Researcher: The starting design is a 63-residue minibinder against an Fe2OG dioxygenase domain-containing protein from Okeania sp. SIO1H5, possibly just one domain of it.

Target: MATLPTRTRSPRDKGKVETLTPYSQGLYGDPLCDILLPRFQPLIERVTECKMHPVTSFARIYGPDSLLKRHTDWFMLELTCSLSVSAEPDRPWPIFLEKDGKELSLELSVGDMVVFRGSEMPHWRTKYEGKRALMVFLHYLDQNGPNAEWKYDKRRFLGSSNVLEKKNGKFVLRSALRRKLSRVMDVLNTKD

Starting design: MKEREVRAKVRVKKDEDGKQKAKIEELKDDEKDDEKPSELVEISFDASELGLKEGDYLKIIVL

Modelled complex:
């Protein structure tokens, strides 16, 4: 199940299941981050030897006491490239993953990446003990797989505020205004 | 998808149009056996927005 951390909390979230990544701020499908999807796609396709469609990006700022609860991503987020963009202090914050019943722990420095099948591999991080970390997650799916219709997360194009939904055999547009408002609020709140 | 670790180096140069491009090139154990390093990806705009500078090292872990 994919996380829902990309929007500002609303009154409707009270009493719901605790978020997977508390004390952090997320940005779904931002145009500046989404542009990285096609730019890194050749690298991703080369190292994975798979043909991909981009789905969406997430940017996330972690602060003191942030963590990432154990989860798998939503089904259309088949492949994830996790990129560490900046950290203060500049030291690794491990990601833990489970593959074939075995626990793995990776320490990645700023600039490093991990590529993994996040909808299949449970993953988590323990409590963050630093001041601030910025990460970008780039999600892709197999062009020839069962989820190909989820290209761009069914948005008209990468960075779009509109999603295409199938209704009665037709595609119609739906607003993603909620995601945009969450993005704006996150940007306003992330000053040094 | 096969597990592997790719070690790479960032190279920055201008293309024929004068725009800066970053290349991510795989590091090899013996570069004199290769006529040319294997290029992993070329990023065709301001790579400094991602903190990519000439000579930076990258580690890409594939699980």
């Amino acid at each position: 199940m994919a996380t829902l951390p990309t929007r500002t909390r609303s009154p409707r979230d009270k009493g719901k299941v605790e978020t997977l990544t508390p004390y952090s701020q997320g940005l779904y499908g931002d145009p500046l981050c989404d542009i990285l999807l096609p730019r890194f796609q050749p690298l991703i396709e080369r190292v994975t030897e798979c043909k991909m469609h981009p789905v969406t990006s997430f940017a996330r700022i972690y602060g003191p006491d942030s963590l990432l609860k154990r989860h798998t991503d939503w089904f259309m987020l088949e492949l994830t490239c996790s990129l560490s963009v900046s950290a203060e202090p500049d030291r690794p914050w491990p990601i833990f993953l489970e593959k074939d019943g075995k626990e793995l722990s990776l320490e990645l420095s700023v600039g490093d990446m991990v590529v993994f099948r996040g909808s299949e591999m449970p993953h988590w991080r323990t409590k963050y003990e630093g001041k601030r970390a910025l990460m970008v997650f780039l999600h892709y799916l197999d062009q020839n797989g069962p989820n190909a219709e989820w290209k761009y997360d069914k948005r008209r194009f990468l960075g779009s505020s509109n999603v295409l939904e199938k209704k009665n055999g037709k595609f119609v547009l739906r607003s993603a205004l909620r995601r945009k408002l969450s993005r704006v609020m996150d940007v306003l709140n992330t000053k040094d | 998808m096969k597990e592997r670790e790719v070690r790479a180096k960032v190279r920055v140069k201008k293309d024929e149009d004068g725009k800066q491009k970053a290349k991510i090139e795989e590091l090899k154990d013996d570069e004199k056996d290769d006529e040319k390093p294997s290029e992993l990806v070329e990023i065709s705009f301001d790579a400094s927005e991602l903190g990519l500078k000439e000579g930076d090292y990258l580690k890409i872990i594939v699980l």

How does it sit?

Modeller: All structures and outcomes here are computed predictions, with no assay behind them. The binder's fourth strand and tail pair with a target strand, through backbone hydrogen bonds from K59, I61 and L63 to the target's M113 and V115. Binder L40, V41, I43 and L50 cover a helical surface formed by target L36, F40 and L43. At the binder's N-terminus, M1 nestles among target T48, L79, F116 and R117, and E3 forms a salt bridge with target K99.

Researcher: With that as the baseline, what does S38E do in the binder's loop?

Modeller: The predicted effect is neutral. Serine hydrogen-bonds to target R46, and glutamate makes a salt bridge there instead. Water competes for exposed charges, which may make this an even trade.

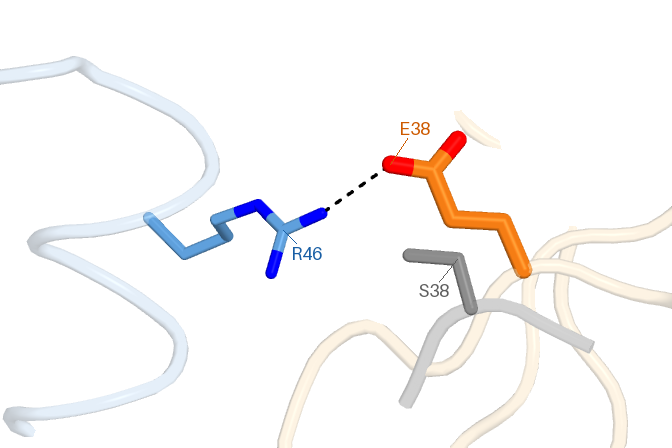
S38E beside target R46, with the old side chain gray, the new one orange and target residues blue. These views use one predicted model apiece and draw its polar contacts as dashes; the discussion ignores those that don't recur across predictions.

Researcher: What about R4K+E39D+F45I?

Modeller: This mutant is about as likely to bind as the baseline, by the model. In the first strand, lysine still rests on target V47 but lacks arginine's hydrogen bond to its backbone. Either acid at loop position 39 only grazes target R46. Isoleucine gives up phenylalanine's contact with target R39 and just brushes L36. The baseline stands.

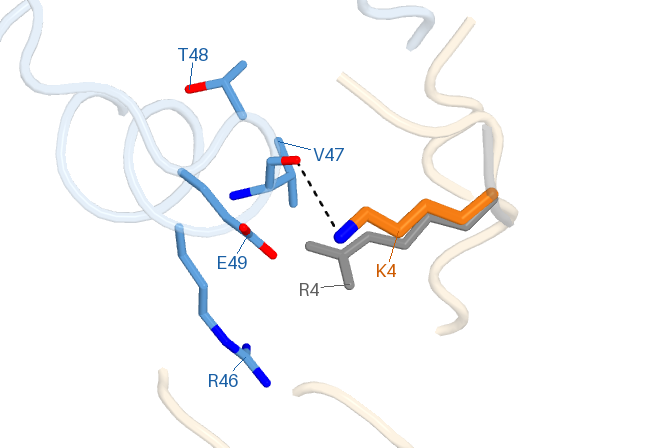
R4K with target R46, V47, T48 and E49.

Researcher: And L58H, in the fourth strand?

Modeller: It is expected to hurt, so leucine stays. Leucine lies against target G111, whereas the mutant has no reliable pose to inspect. A more polar ring may suit that spot less well.

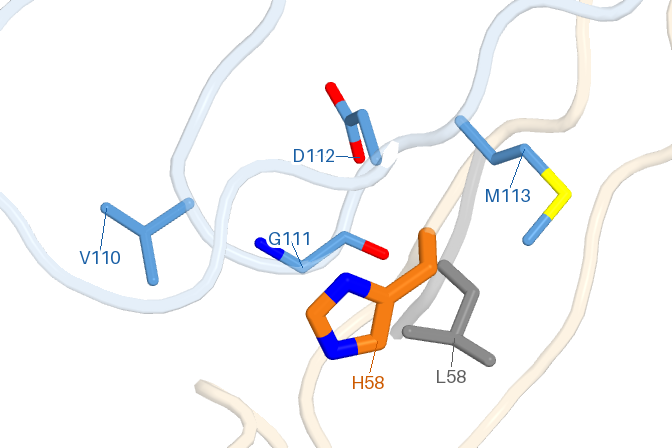
L58H with target V110, G111, D112 and M113.

Researcher: How does its neighbour fare with K59R?

Modeller: No real change is predicted. Arginine keeps the backbone pairing with target M113, forms a salt bridge with D112 and hydrogen-bonds to the backbone of E107. However, lysine's backbone bond to D112 goes, as does binder L58's contact with target G111. The gains and losses may cancel.

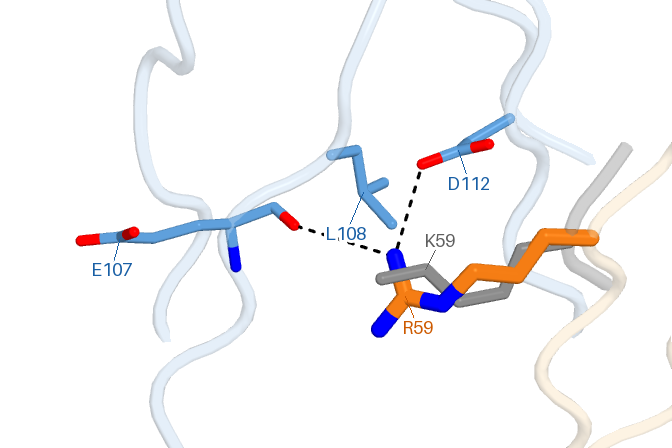
K59R with target E107, L108 and D112.

Researcher: What happens with L40Y+F45E+K59N?

Modeller: The combination is predicted to destabilize the complex severely, and its pose is uncertain. The original residues touch target L43, R39 and D112, respectively. A bulkier residue at 40, an acid replacing a ring at 45 or a shorter side chain at 59 could each be responsible.

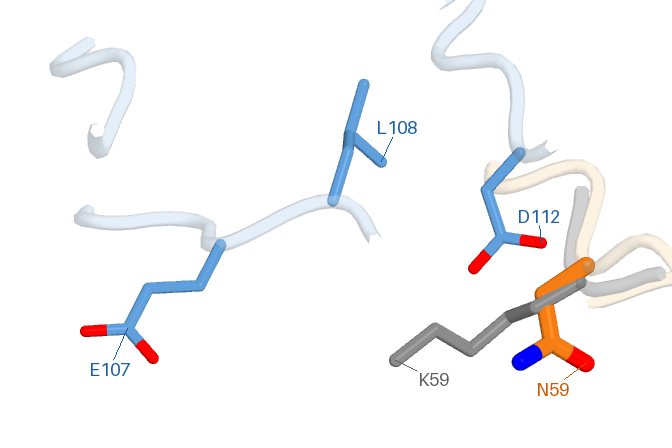
K59N with target E107, L108 and D112.

Researcher: What does E39D do alone?

Modeller: It is expected neither to help nor to hurt. Both acids hardly reach target R46, so shortening this loop side chain probably matters little. Binder L58 slips off target G111 without evident cost.

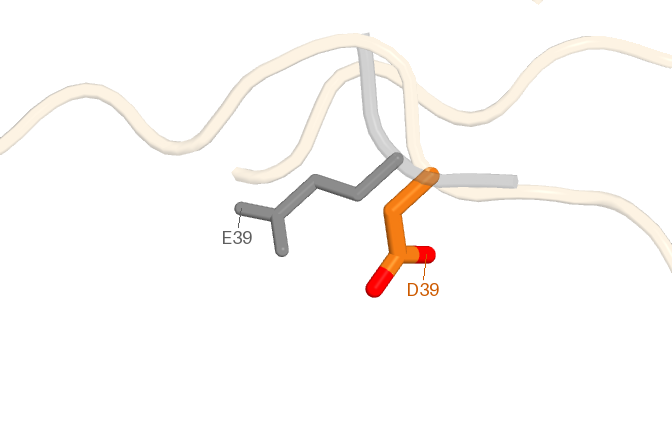
E39D, with no target residue near enough to be drawn.

Researcher: How about M1R+L40F+I60M?

Modeller: That mutant is far less likely to bind, by the model, and cannot be placed with confidence. Arginine brings a positive charge where methionine lay against target L79, F116 and R117. The other mutations reshape the two side chains that share target L43. Any of them could disturb the fit, and the starting design remains the baseline.

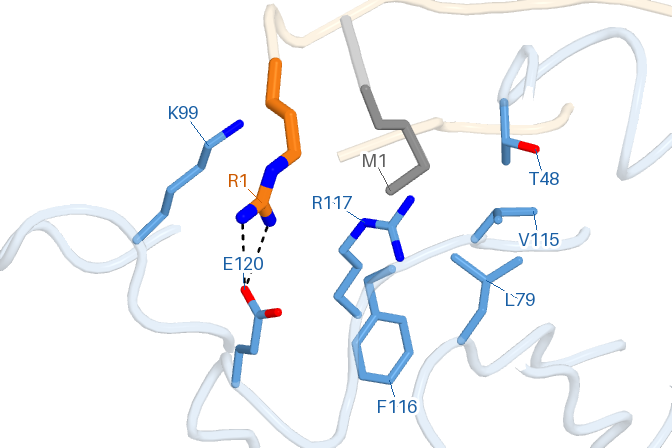
M1R with target T48, L79, K99, V115, F116, R117 and E120.

Researcher: What about L52Y, in the loop before the fourth strand?

Modeller: The predicted effect is positive, and this becomes the baseline. Leucine has no consistent contact with the target, while tyrosine lightly touches its F40, L83, G111 and M113. The longer ring may begin to cover this mostly hydrophobic patch, with a hydroxyl available for exposed backbone.

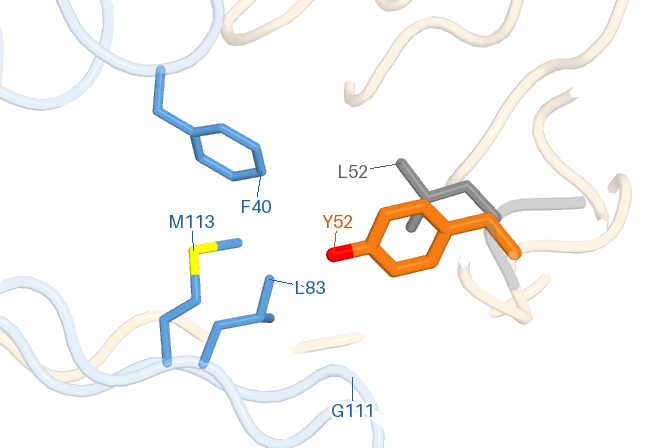
L52Y with target F40, L83, G111 and M113.

Researcher: Does S38E behave differently with Y52 present?

Modeller: Its predicted effect is again negligible. Serine has no lasting target contact in this baseline, and glutamate both leans on target R46 and forms a salt bridge with it. Even so, the extra pairing brings no advantage, and serine stays.

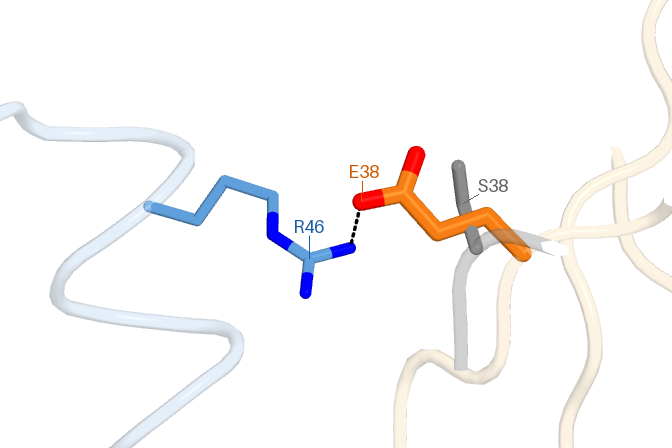
S38E with target R46.

Researcher: And I43L, in the third strand?

Modeller: It is predicted to leave the complex about as stable, so it is not adopted. Both isomers sit against target F40. Binder E39 gains a backbone hydrogen bond to target R46, while binder R4 loses its hold on target V47, perhaps offsetting that.

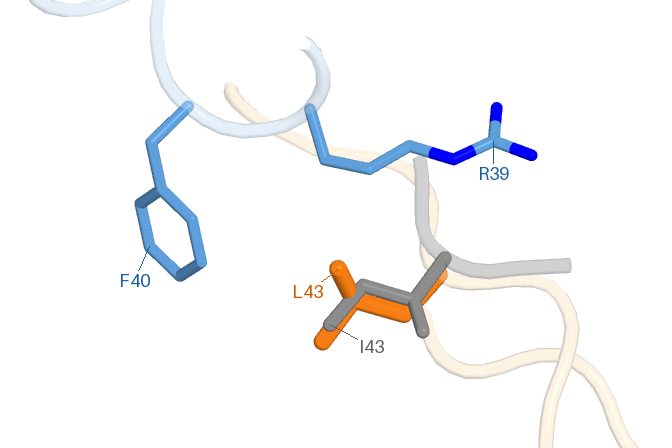
I43L with target R39 and F40.

Researcher: What comes of V6I+E49F+I61V?

Modeller: Together they are expected to help, and all three join the baseline. Position 6, in the first strand, still just skims target V47. Valine at 61 preserves the strand pairing and the contacts with target L106 and V114. In the loop, glutamate 49 had no stable target partner, whereas phenylalanine settles onto target L32 and L36. Covering those leucines is the likeliest explanation, though the mutation is not isolated.

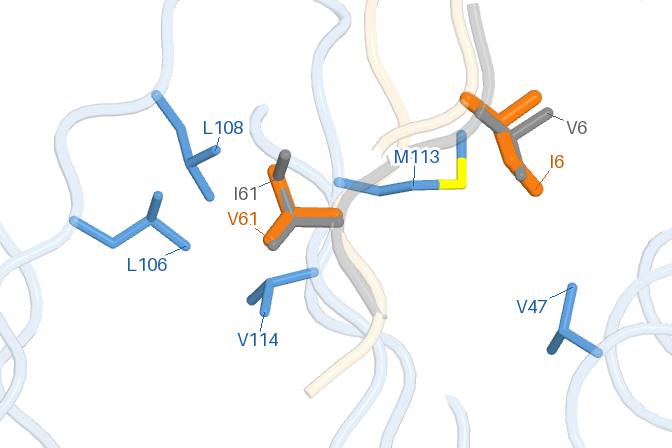
I61V and V6I with target V47, L106, L108, M113 and V114.

Researcher: How does L58H do on this baseline?

Modeller: The predicted effect is negative. Leucine only brushes target G111, D112 and M113. Histidine presses on G111 and hydrogen-bonds to the backbone of target V110, but binder Y52 loses its hydrogen bond to the G111 backbone. That cannot be the whole story, since histidine also fares worse without Y52. Leucine may also support the binder's own fold.

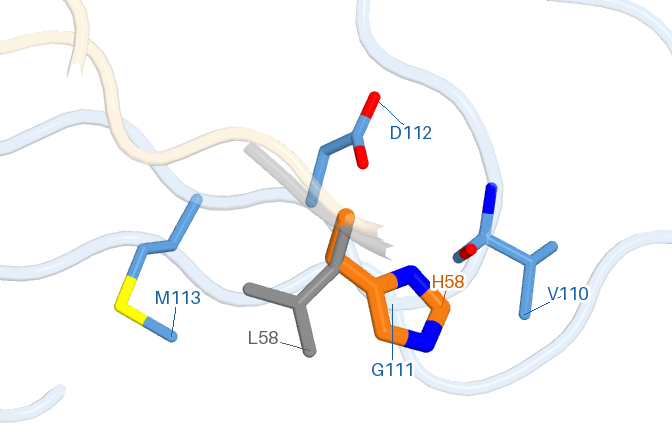
L58H with target V110, G111, D112 and M113.

Researcher: What if the loop takes S38Q?

Modeller: The model finds binding no more or less likely. Serine scarcely meets target R46 here, and glutamine lies along it and makes a hydrogen bond. As with glutamate, reaching this arginine from position 38 seems to earn little.

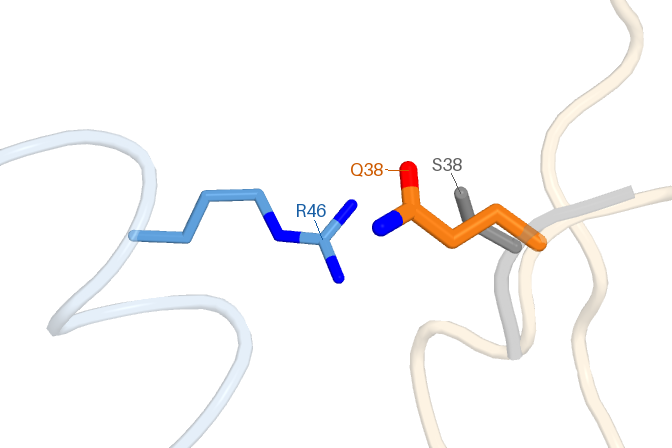
S38Q with target R46.

Researcher: And L40Q+E42R+L63F?

Modeller: This set is expected to hurt badly. Glutamine 40 makes a backbone hydrogen bond to target R46 but abandons leucine's packing on target L43. Arginine 42 loses a faint contact with target R39. Phenylalanine 63 keeps the contacts with target L97, L104, V114 and M121 and adds L106, while binder V61 comes off V114. Lost hydrophobic cover at 40 and crowding at 63 are both plausible causes.

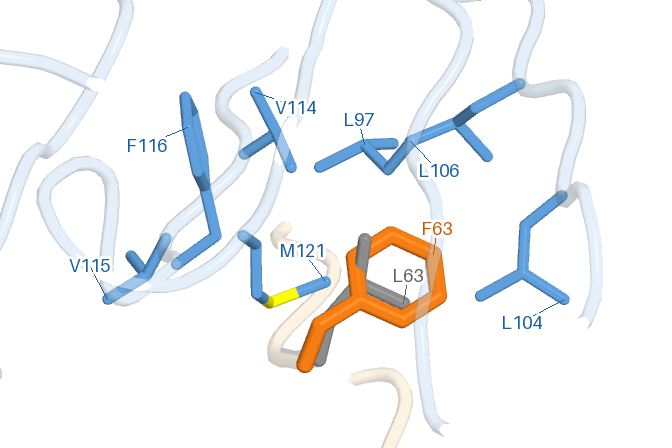
L63F with target L97, L104, L106, V114, V115, F116 and M121.

Researcher: What does going back with V61I do?

Modeller: It makes no appreciable difference to predicted binding, so valine stays. Either residue touches target L106 and V114 and pairs with M113 and V115, as suits these strand-favoring side chains. This suggests that the earlier triple mutant owes its gain to position 49 or 6.

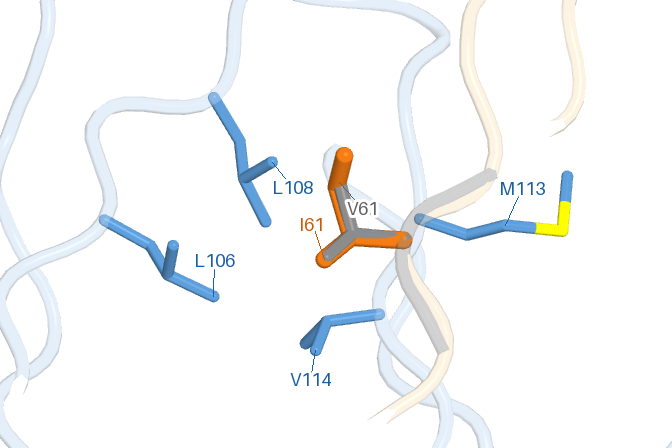
V61I with target L106, L108, M113 and V114.

Researcher: How about E42V, in the third strand?

Modeller: Predicted stability is essentially unchanged. Both side chains only graze target R39, so the acid seems dispensable. Binder M1 picks up target V47 and binder L40 picks up target R46, without displacing the baseline.

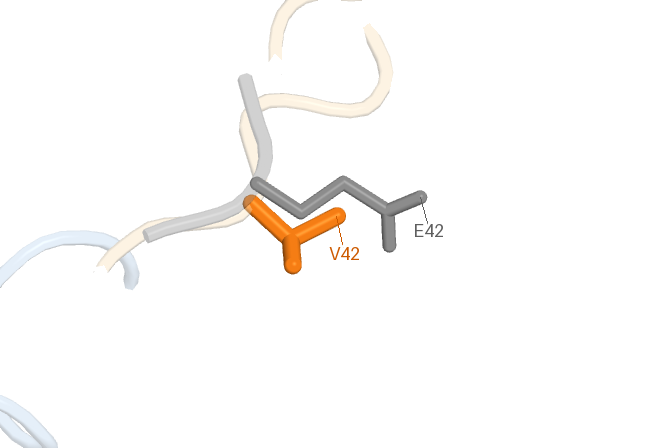
E42V, with no target residue close enough to show.

Researcher: What about R4Y+L58H+V62Y?

Modeller: The predicted effect is strongly negative. Tyrosine 4 leaves target V47 for L106, and tyrosine 62 spreads from V47 onto target T48 and V115. Histidine again meets target V110 and G111. Meanwhile, binder M1 loses target T48 and F116, and binder E3 loses its packing on target K99. The rings may push the N-terminus aside, adding to the cost histidine shows alone.

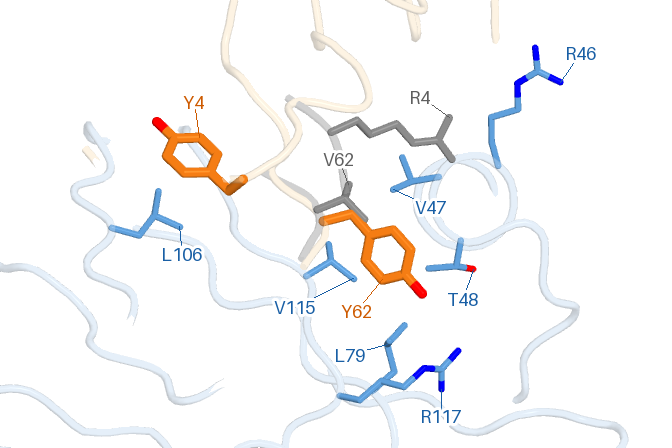
V62Y and R4Y with target R46, V47, T48, L79, L106, V115 and R117.

Researcher: And I43L, now that I6, F49 and V61 are present?

Modeller: Here it is predicted to stabilize the complex, and it is kept. Leucine retains target F40 and also reaches target R39. Binder L40 gains target R46, and binder D46 gains target I35. Since the same mutation was neutral earlier, its value seems to depend on its surroundings, perhaps on F49 resting on the same helical surface.

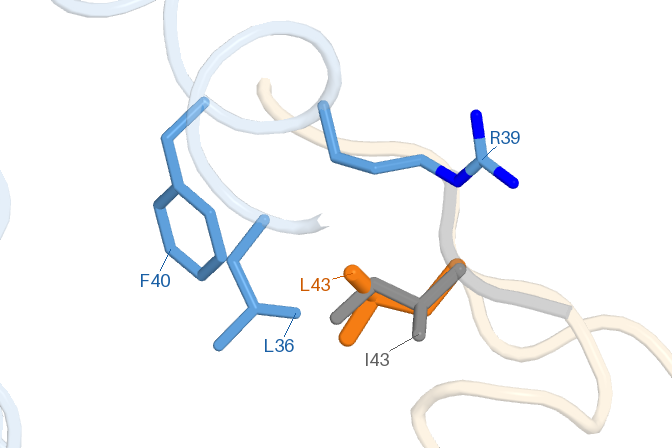
I43L with target L36, R39 and F40.

Researcher: Which design comes out best overall?

Modeller: That one, carrying V6I+I43L+E49F+L52Y+I61V. By the model it is far more likely to bind than the starting design, and its interface is predicted with confidence.

Final design: MKEREIRAKVRVKKDEDGKQKAKIEELKDDEKDDEKPSELVELSFDASFLGYKEGDYLKIVVL

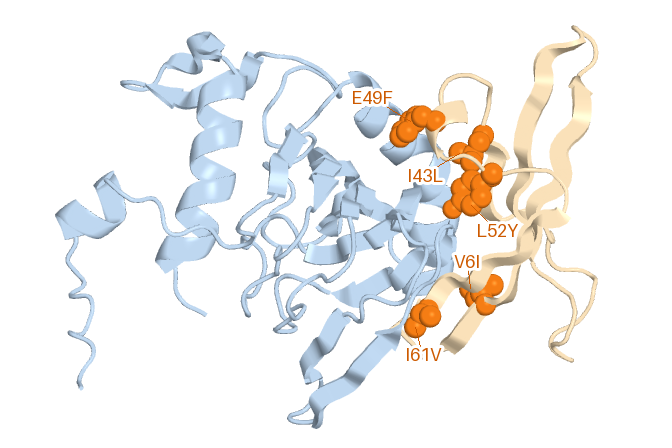
The final complex, with the target pale blue, the binder pale orange and side chains that differ from the start as orange spheres.

Researcher: So what does this target want from a binder?

Modeller: The predictions favor a strand paired with target M113 and V115, flanked by hydrophobic side chains. Binder position 59 takes lysine or arginine beside target D112, and 61 takes valine or isoleucine against target L106 and V114. I60, V62, L63 and M1 supply the surrounding nonpolar contacts.

They also favor broad cover of the target's helical surface, from L32 to L43, by binder L40, V41, L43, F49 and L50. Tyrosine at 52 extends the interface to target G111. Extra polar contacts from 38 and changing the acid at 39 or trading it for valine at 42 bring no predicted gain.

The clearest thing to avoid is histidine at 58. Replacing L40, adding charge at 1 and putting rings at 4, 62 or 63 also deserve caution, although those mutations appear only in combinations, where the blame cannot be assigned.